The target was a CARD domain-containing protein from an unclassified Candidatus Bathyarchaeota archaeon, and the sequence used may be just one domain of it.

Target sequence: MARGERRRLLEGIVVLIRDTTWKCGRVERTVLEFLRNDIKGRGRARIKDMLERLEADGHKRSEFLDAIKRLEKRRIVKIMMPDSA

The binder was a nanobody, numbered here sequentially along its chain.

Starting design: EVQLVESGGGLVQPGGSLRLSCAASGRSFSSSEMGWFRQAPGKGRELVASISSRDGIPYYPDSVEGRFTISRDNAKRMVYLQMNSLRAEDTAVYYCAARVRLPSGKHKDYWGQGTQVTVSS

Computed backbone of the complex, before any changes:
């Protein structure tokens, strides 16, 4: 994933739409558990807010963003961008 | 520790229906993520349905979405897979699975012995 695409992604909202941890790696499961357990978010979160709360910085940030994209490809999550509404 | 026993497999013609049942015992059923997998000869296990312990949308891959429905009954400790519009390619051993979350954030997976589903004319 290109660097500019990752930066744009940070402004998006990730939404849980099919709830499974099966066939998911560790970083993917961490995202899913965050979305499952954040009672105020109700299965959604601003991506940058989630990454701050997970303390994902530096190389970890890229790993989490790549995991979110893999979850999106499987239609486990949906990514909503604010400038496309 | 979770023990799982599947039932309801059998022989059915294309276009037919079957309902698989999974009886679960052990301490962690209500907190477990439950799933159904299948394995055809010479192939790996394929996830065909999943349902969490929380209110959420079940997961299905495209190959079965619209035809298969997972449900759970926590009071009876049962998980079900309703399979409609069955096709020859659905022929497989079907396994019930439970995923228990550990305090460390890791998971422990438990598997049943499987039940055979054969779709043949």
């Amino acid at each position: 994933m290109a660097r500019g695409e990752r930066r744009r992604l940070l402004e998006g909202i990730v939404v849980l739409i099919r709830d499974t941890t099966w066939k998911c790696g560790r970083v993917e499961r961490t995202v899913l558990e965050f979305l499952r357990n954040d009672i105020k978010g109700r299965g959604r979160a601003r991506i940058k807010d989630m990454l701050e709360r997970l303390e994902a910085d530096g190389h970890k940030r890229s790993e989490f963003l790549d995991a979110i994209k893999r979850l999106e490809k499987r239609r486990i999550v949906k990514i909503m961008m604010p400038d496309s509404a | 520790e979770v023990q799982l026993v599947e039932s309801g497999g059998g022989l059915v013609q294309p276009g037919g229906s079957l309902r698989l049942s999974c009886a679960a015992s052990g301490r962690s059923f209500s907190s477990s993520e439950m799933g159904w997998f299948r394995q055809a000869p010479g192939k790996g296990r394929e996830l065909v349905a999943s349902i969490s312990s929380r209110d959420g949308i079940p997961y299905y891959p495209d190959s079965v979405e619209g035809r298969f429905t997972i449900s759970r009954d926590n009071a009876k400790r049962m998980v079900y897979l309703q399979m409609n519009s069955l096709r020859a390619e659905d022929t497989a051993v079907y396994y019930c699975a439970a995923r228990v979350r550990l305090p460390s954030g890791k998971h422990k997976d438990y598997w049943g012995q499987g039940t055979q589903v054969t779709v043949s004319s």

The site centred on the target's loop from Ile17 to Lys23, flanked by basic residues including Arg36 and Arg75. All structures and binding effects described here were model predictions, and experiments might show otherwise.

## Trial 1: positions 50 and 107

The first trial combined p.Ser50Asp and p.His107Tyr. Ser50, in CDR2, had hydrogen-bonded to target Thr20 and Trp22, while His107, in CDR3, rested against target Arg29. The variant showed poorer predicted binding and was dropped. Asp50 paired with target Arg18, and Tyr107 hydrogen-bonded to target Glu33 and Arg36. However, the binder's own Glu33 lost hydrogen bonds to Thr20 and Trp22, which may have outweighed the gains.

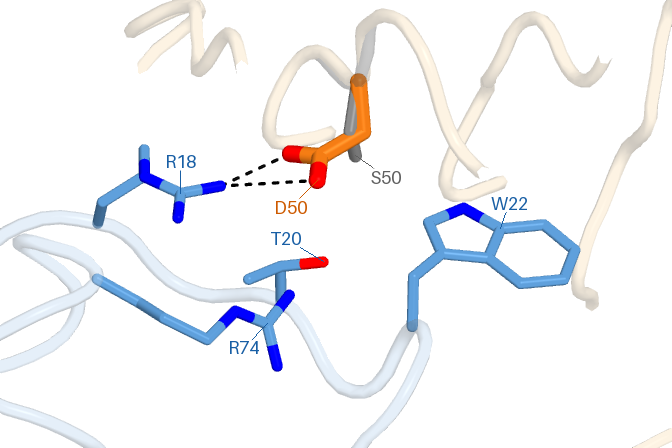
The p.Ser50Asp substitution (old side chain gray, new orange) with target Arg18, Thr20, Trp22 and Arg74 (blue). Here and below, any dashes link polar atoms that lie close in one sampled model; only those that persist from model to model count as bonds in the text.

## Trial 2: positions 33, 35 and 52

Next came p.Glu33Leu, p.Gly35Ile and p.Ser52Lys. Binder Glu33, in CDR1, had hydrogen-bonded to target Thr20, Thr21 and Trp22 and paired with Arg36; Gly35 grazed Trp22, and Ser52 lay against Asp19. Together the substitutions sharply lowered predicted affinity and were discarded. No reliable pose emerged. Leucine could not have maintained the glutamate's polar network, although that effect was not isolated.

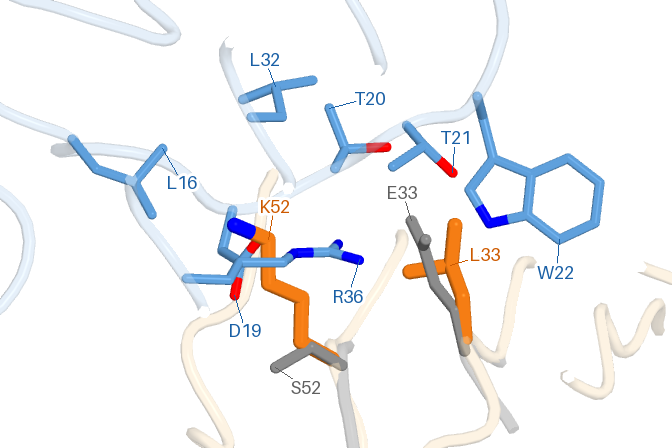
The p.Glu33Leu and p.Ser52Lys substitutions on the earlier pose, with target Asp19 to Trp22 and Arg36.

## Trial 3: position 50

Here p.Ser50Asp alone replaced the serine that bonded to target Thr20 and Trp22. The variant behaved as a compromised binder in the model and was not kept. Its placement was uncertain, but a carboxylate, unable to donate hydrogen bonds, may have suited this arrangement of the loop poorly.

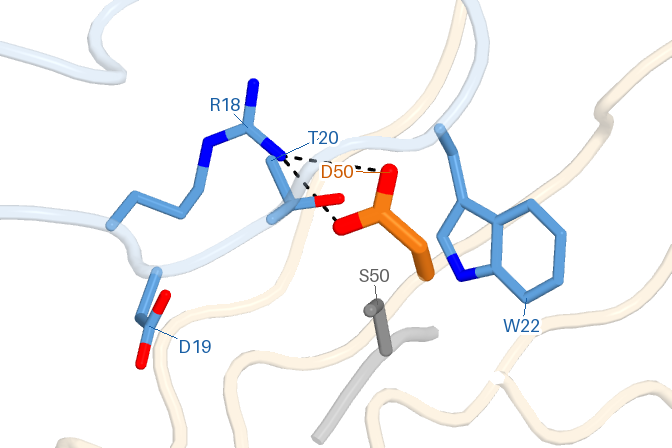
The p.Ser50Asp substitution with target Arg18, Asp19, Thr20 and Trp22.

## Trial 4: position 52

The substitution p.Ser52His enlarged a CDR2 residue adjoining target Asp19. Compared with the best design so far, it produced roughly equivalent predicted binding, and serine stayed. The histidine leaned on target Arg36 instead, while binder Ser50 lost its bond to Trp22, apparently an even exchange.

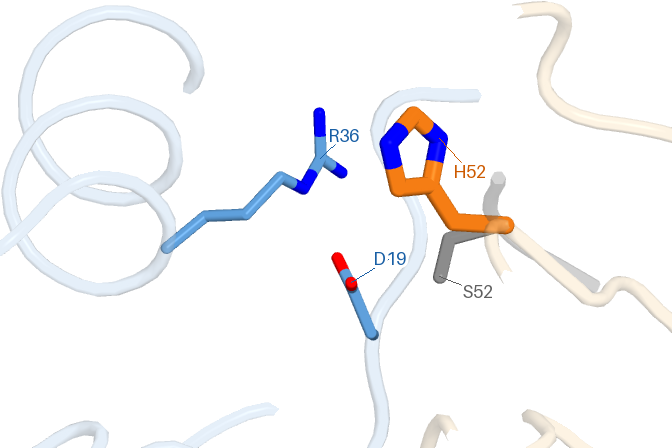
The p.Ser52His substitution with target Asp19 and Arg36.

## Trial 5: positions 35, 54 and 58

This trial joined p.Gly35Lys, p.Arg54Tyr and p.Pro58Leu, at residues that only brushed target Trp22, Arg36 and Arg18, respectively. The model suggested that they severely hindered recognition, and none was retained. No dependable complex was obtained. Lysine may have crowded the space beside Trp22, or losing proline may have loosened CDR2.

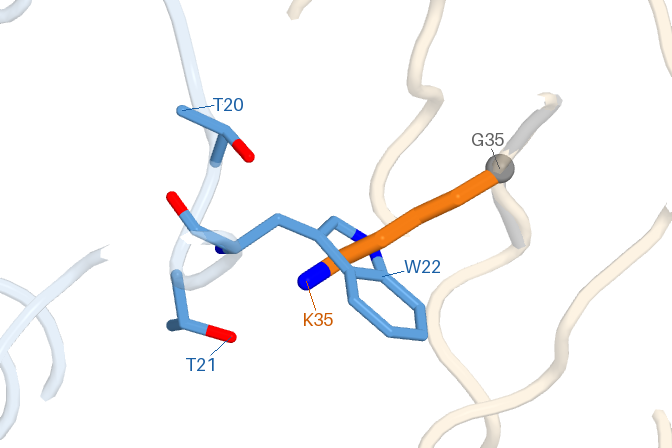
The p.Gly35Lys substitution on the earlier pose, with target Thr20, Thr21 and Trp22.

## Trial 6: positions 34, 52 and 109

The substitutions were p.Met34Trp, p.Ser52Asn and p.Asp109Leu. Met34 had scarcely reached target Trp22, Ser52 contacted Asp19, and Asp109, in CDR3, lay against Trp22. The variant showed far poorer predicted binding and was set aside. It could not be placed confidently, leaving the cause open, though position 34 usually faces a nanobody's core, where tryptophan might not fit.

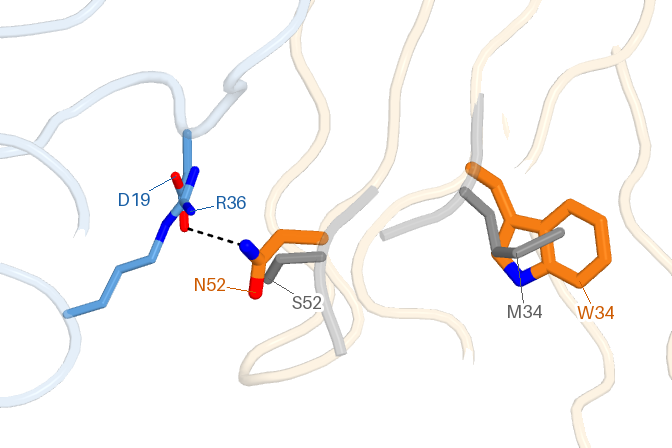
The p.Ser52Asn and p.Met34Trp substitutions with target Asp19 and Arg36.

## Trial 7: positions 32, 99 and 107

This variant carried p.Ser32Ala, p.Arg99Gln and p.His107Tyr. Ser32 had no lasting target contact; Arg99, in CDR3, hydrogen-bonded to target Thr21 and flanked Trp22; His107 touched Arg29. The combination raised predicted affinity and became the best design so far.

The pose shifted. Gln99 preserved the arginine's contacts and added a hydrogen bond to target Thr20, Tyr107 bonded to Asp19, and Ala32 remained uninvolved. Binder Glu33 gave up its bonds to the threonines and paired with target Arg18. A neutral amide plausibly suited this basic surface better than arginine, but no substitution could be credited individually.

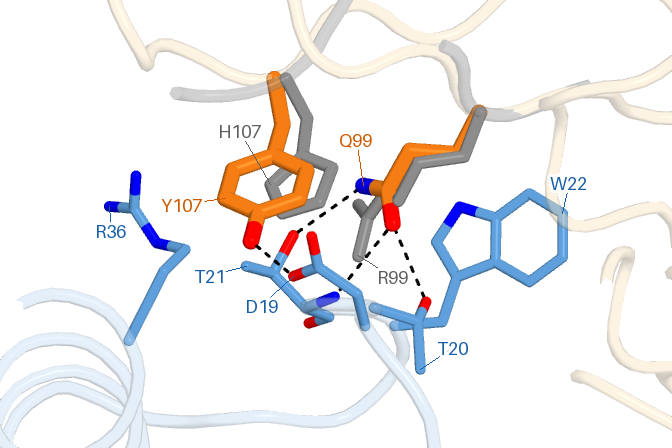
The p.Arg99Gln and p.His107Tyr substitutions, with the old binder laid onto the new pose, beside target Asp19 to Trp22 and Arg36.

## Trial 8: position 50

In the shifted pose, p.Ser50Asp replaced a serine that now hydrogen-bonded to target Arg18 and lay against Trp22. The variant behaved as an improved binder in the model and was carried forward. Asp50 formed salt bridges with target Arg18 and Arg74 while still touching Trp22. The substitution disfavored in trials 1 and 3 probably helped here because the position already faced an arginine and no longer bonded to Thr20.

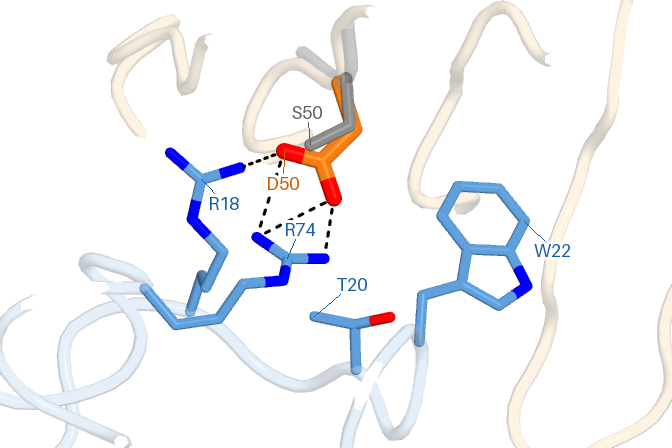
The p.Ser50Asp substitution with target Arg18, Thr20, Trp22 and Arg74.

## Trial 9: position 31

The substitution p.Ser31Thr altered a CDR1 residue with no persistent target contact. It produced essentially the same predicted binding as the best design so far and was not adopted. Threonine also stayed clear of the target, presumably leaving its extra methyl group without a partner.

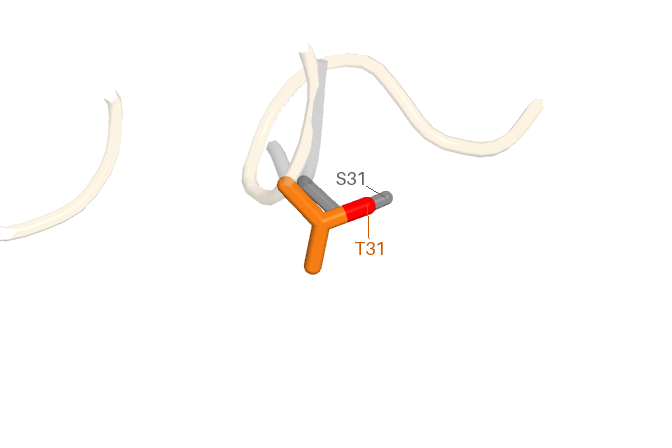
The p.Ser31Thr substitution, with no target residue near enough to draw.

## Trial 10: positions 56 and 107

Here p.Gly56Leu accompanied the reversion p.Tyr107His. Gly56, in CDR2, had no stable target contact, whereas Tyr107 bonded to target Asp19 and touched Thr21 and Leu32. The model suggested that the pair enhanced recognition, and both were kept. His107 held the Asp19 and Thr21 contacts, and Leu56 made no steady ones. Binder Ile57 gained contact with target Ile17, perhaps through a reshaped CDR2, but the contacts did not clearly explain the gain.

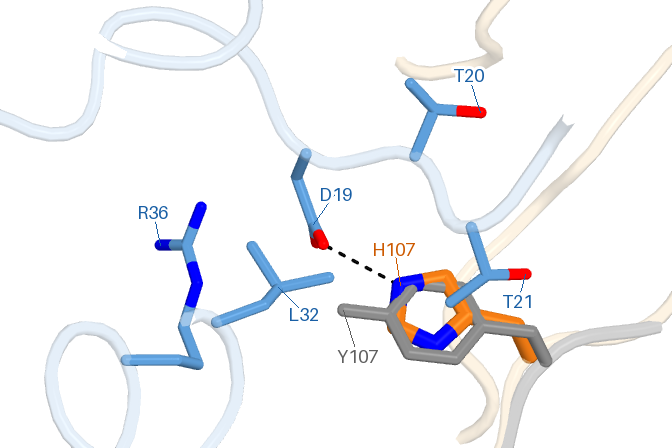
The p.Tyr107His substitution with target Asp19, Thr20, Thr21, Leu32 and Arg36.

## Trial 11: positions 50 and 57

This trial paired p.Asp50Gly with p.Ile57Leu. Asp50 had bridged target Arg18 and Arg74, and Ile57 nestled against Ile17 and Arg75. The variant showed poorer predicted binding and was rejected. Leu57 kept both contacts and added a backbone hydrogen bond to Arg18, but Gly50 hardly reached the target, making the missing salt bridges the likelier cause.

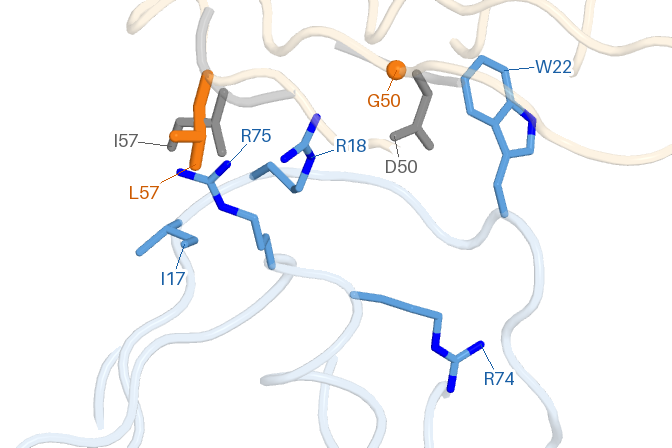
The p.Ile57Leu and p.Asp50Gly substitutions with target Ile17, Arg18, Trp22, Arg74 and Arg75.

## Trial 12: positions 58 and 109

Next were p.Pro58Gly and p.Asp109Leu. The backbone of Pro58 had hydrogen-bonded to target Arg75, and Asp109 both bonded to and lay against Trp22. The pair greatly lowered predicted affinity and was abandoned. No convincing pose resulted. Glycine may have made CDR2 too flexible, and leucine could not supply the aspartate's hydrogen bond, but these effects were not separated.

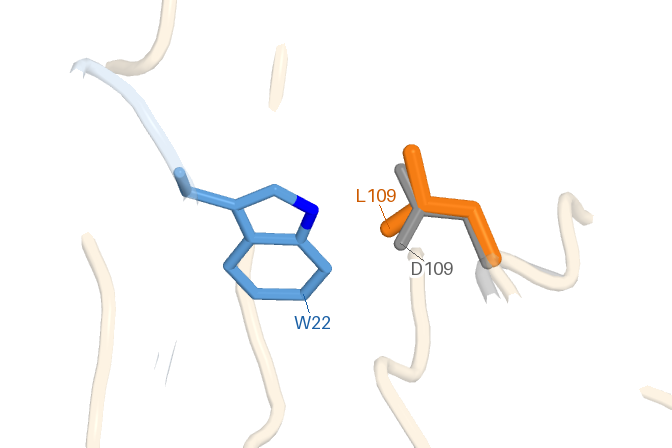
The p.Asp109Leu substitution on the earlier pose, with target Trp22.

## Trial 13: position 99

The single substitution p.Gln99Thr shortened the residue that hydrogen-bonded to target Thr20 and to the side chain and backbone of Thr21. The variant behaved as a severely compromised binder in the model, so glutamine remained. Thr99 touched Thr20 and Trp22 but made none of those bonds, and binder Glu33 lost its salt bridge to Arg18. Threonine was probably too short to reach the loop's polar groups.

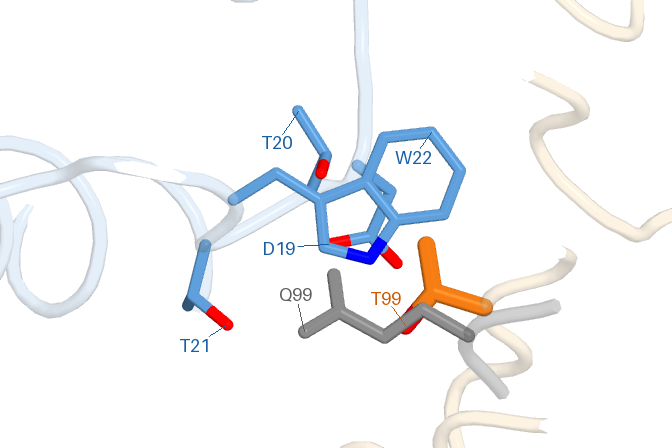
The p.Gln99Thr substitution with target Asp19, Thr20, Thr21 and Trp22.

## Trial 14: position 107

With p.His107Leu, an aliphatic side chain replaced the histidine that bonded to target Asp19 and touched Thr21. This produced predicted binding comparable to the best design so far, which was retained. Leu107 settled against Thr20 and Thr21, suggesting that nonpolar contact could compensate for the hydrogen bond.

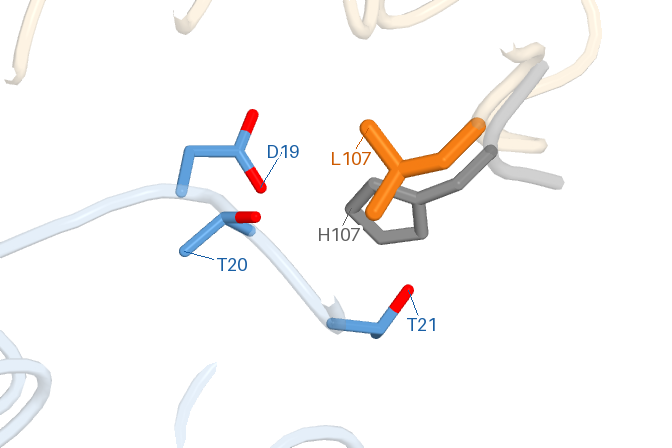
The p.His107Leu substitution with target Asp19, Thr20 and Thr21.

## Trial 15: positions 50, 97 and 107

This variant combined p.Asp50Ser, p.Ala97Leu and p.His107Tyr. Asp50 had paired with target Arg18 and Arg74, Ala97 adjoined Trp22, and His107 bonded to Asp19. The model suggested that the set hindered recognition, and it was not kept. Leu97 still met Trp22, and Tyr107 added a bond to target Arg36. Ser50, however, offered only a hydrogen bond to Arg18, which probably could not replace the salt bridges.

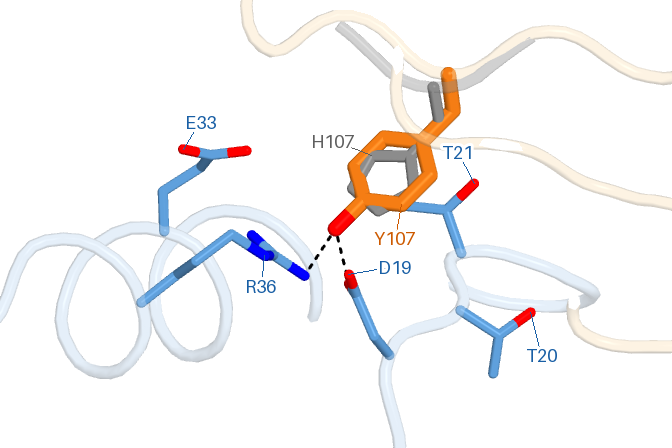
The p.His107Tyr substitution with target Asp19, Thr20, Thr21, Glu33 and Arg36.

## Trial 16: positions 50, 52 and 107

The substitutions were p.Asp50Ser, p.Ser52Thr and p.His107Arg. Asp50 had bridged target Arg18 and Arg74, Ser52 skimmed Arg18, and His107 engaged Asp19 and Thr21. The variant showed much poorer predicted binding and was discarded. Thr52 pressed against Arg18, and Arg107 paired with target Asp19 and Glu33 but approached the positively charged Arg36. That repulsion may have compounded the loss of the salt bridges at position 50.

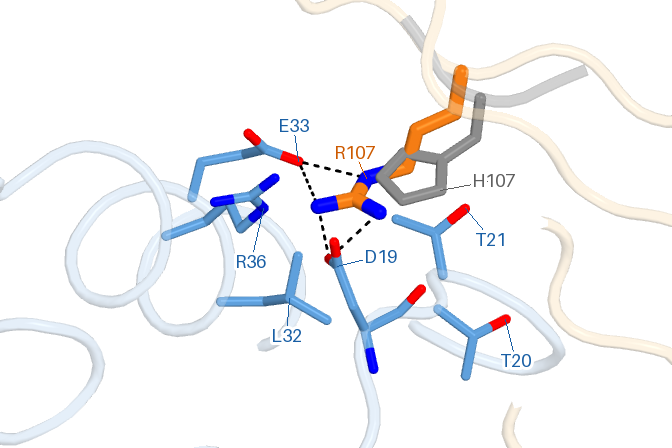
The p.His107Arg substitution with target Asp19, Thr21, Glu33 and Arg36.

## The resulting design

The best design overall came from trial 10 and carried p.Ser32Ala, p.Ser50Asp, p.Gly56Leu and p.Arg99Gln. Its interface was modelled with confidence, and its predicted binding far exceeded that of the starting design.

Final design: EVQLVESGGGLVQPGGSLRLSCAASGRSFSSAEMGWFRQAPGKGRELVADISSRDLIPYYPDSVEGRFTISRDNAKRMVYLQMNSLRAEDTAVYYCAAQVRLPSGKHKDYWGQGTQVTVSS

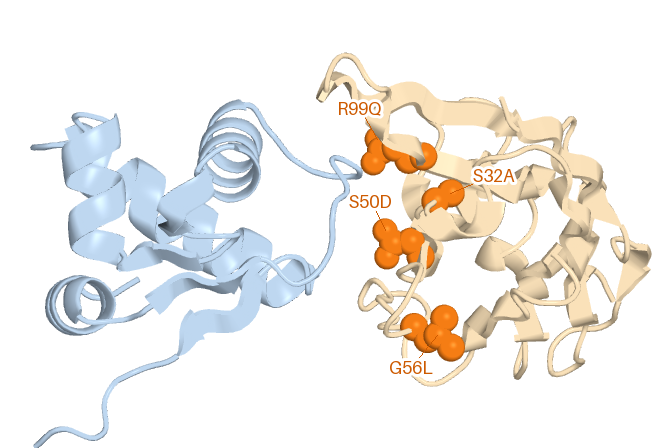
The final complex, with the target pale blue, the binder pale orange and side chains differing from the start as orange spheres.

The predictions favored a binder that read the target's loop with hydrogen bonds and met its arginines with acids. The clearest preferences were for glutamine at binder position 99, long enough to bond to target Thr20 and Thr21, and, in the shifted pose only, aspartate at position 50 between Arg18 and Arg74. Binder Glu33 also paired with Arg18 and joined Phe37, Ala97 and Asp109 around target Trp22, while Ile57, Pro58 and Tyr59 covered target Ile17 and Lys73 to Arg75. Position 107 accepted histidine or leucine about equally.

The predictions argued against shortening Gln99 or removing the charge of Asp50 in this pose. Bulky residues at binder positions 34 and 35, leucine at 33 or 109, replacement of Pro58 and arginine at 107 were also disfavored, although each was tested only alongside other substitutions.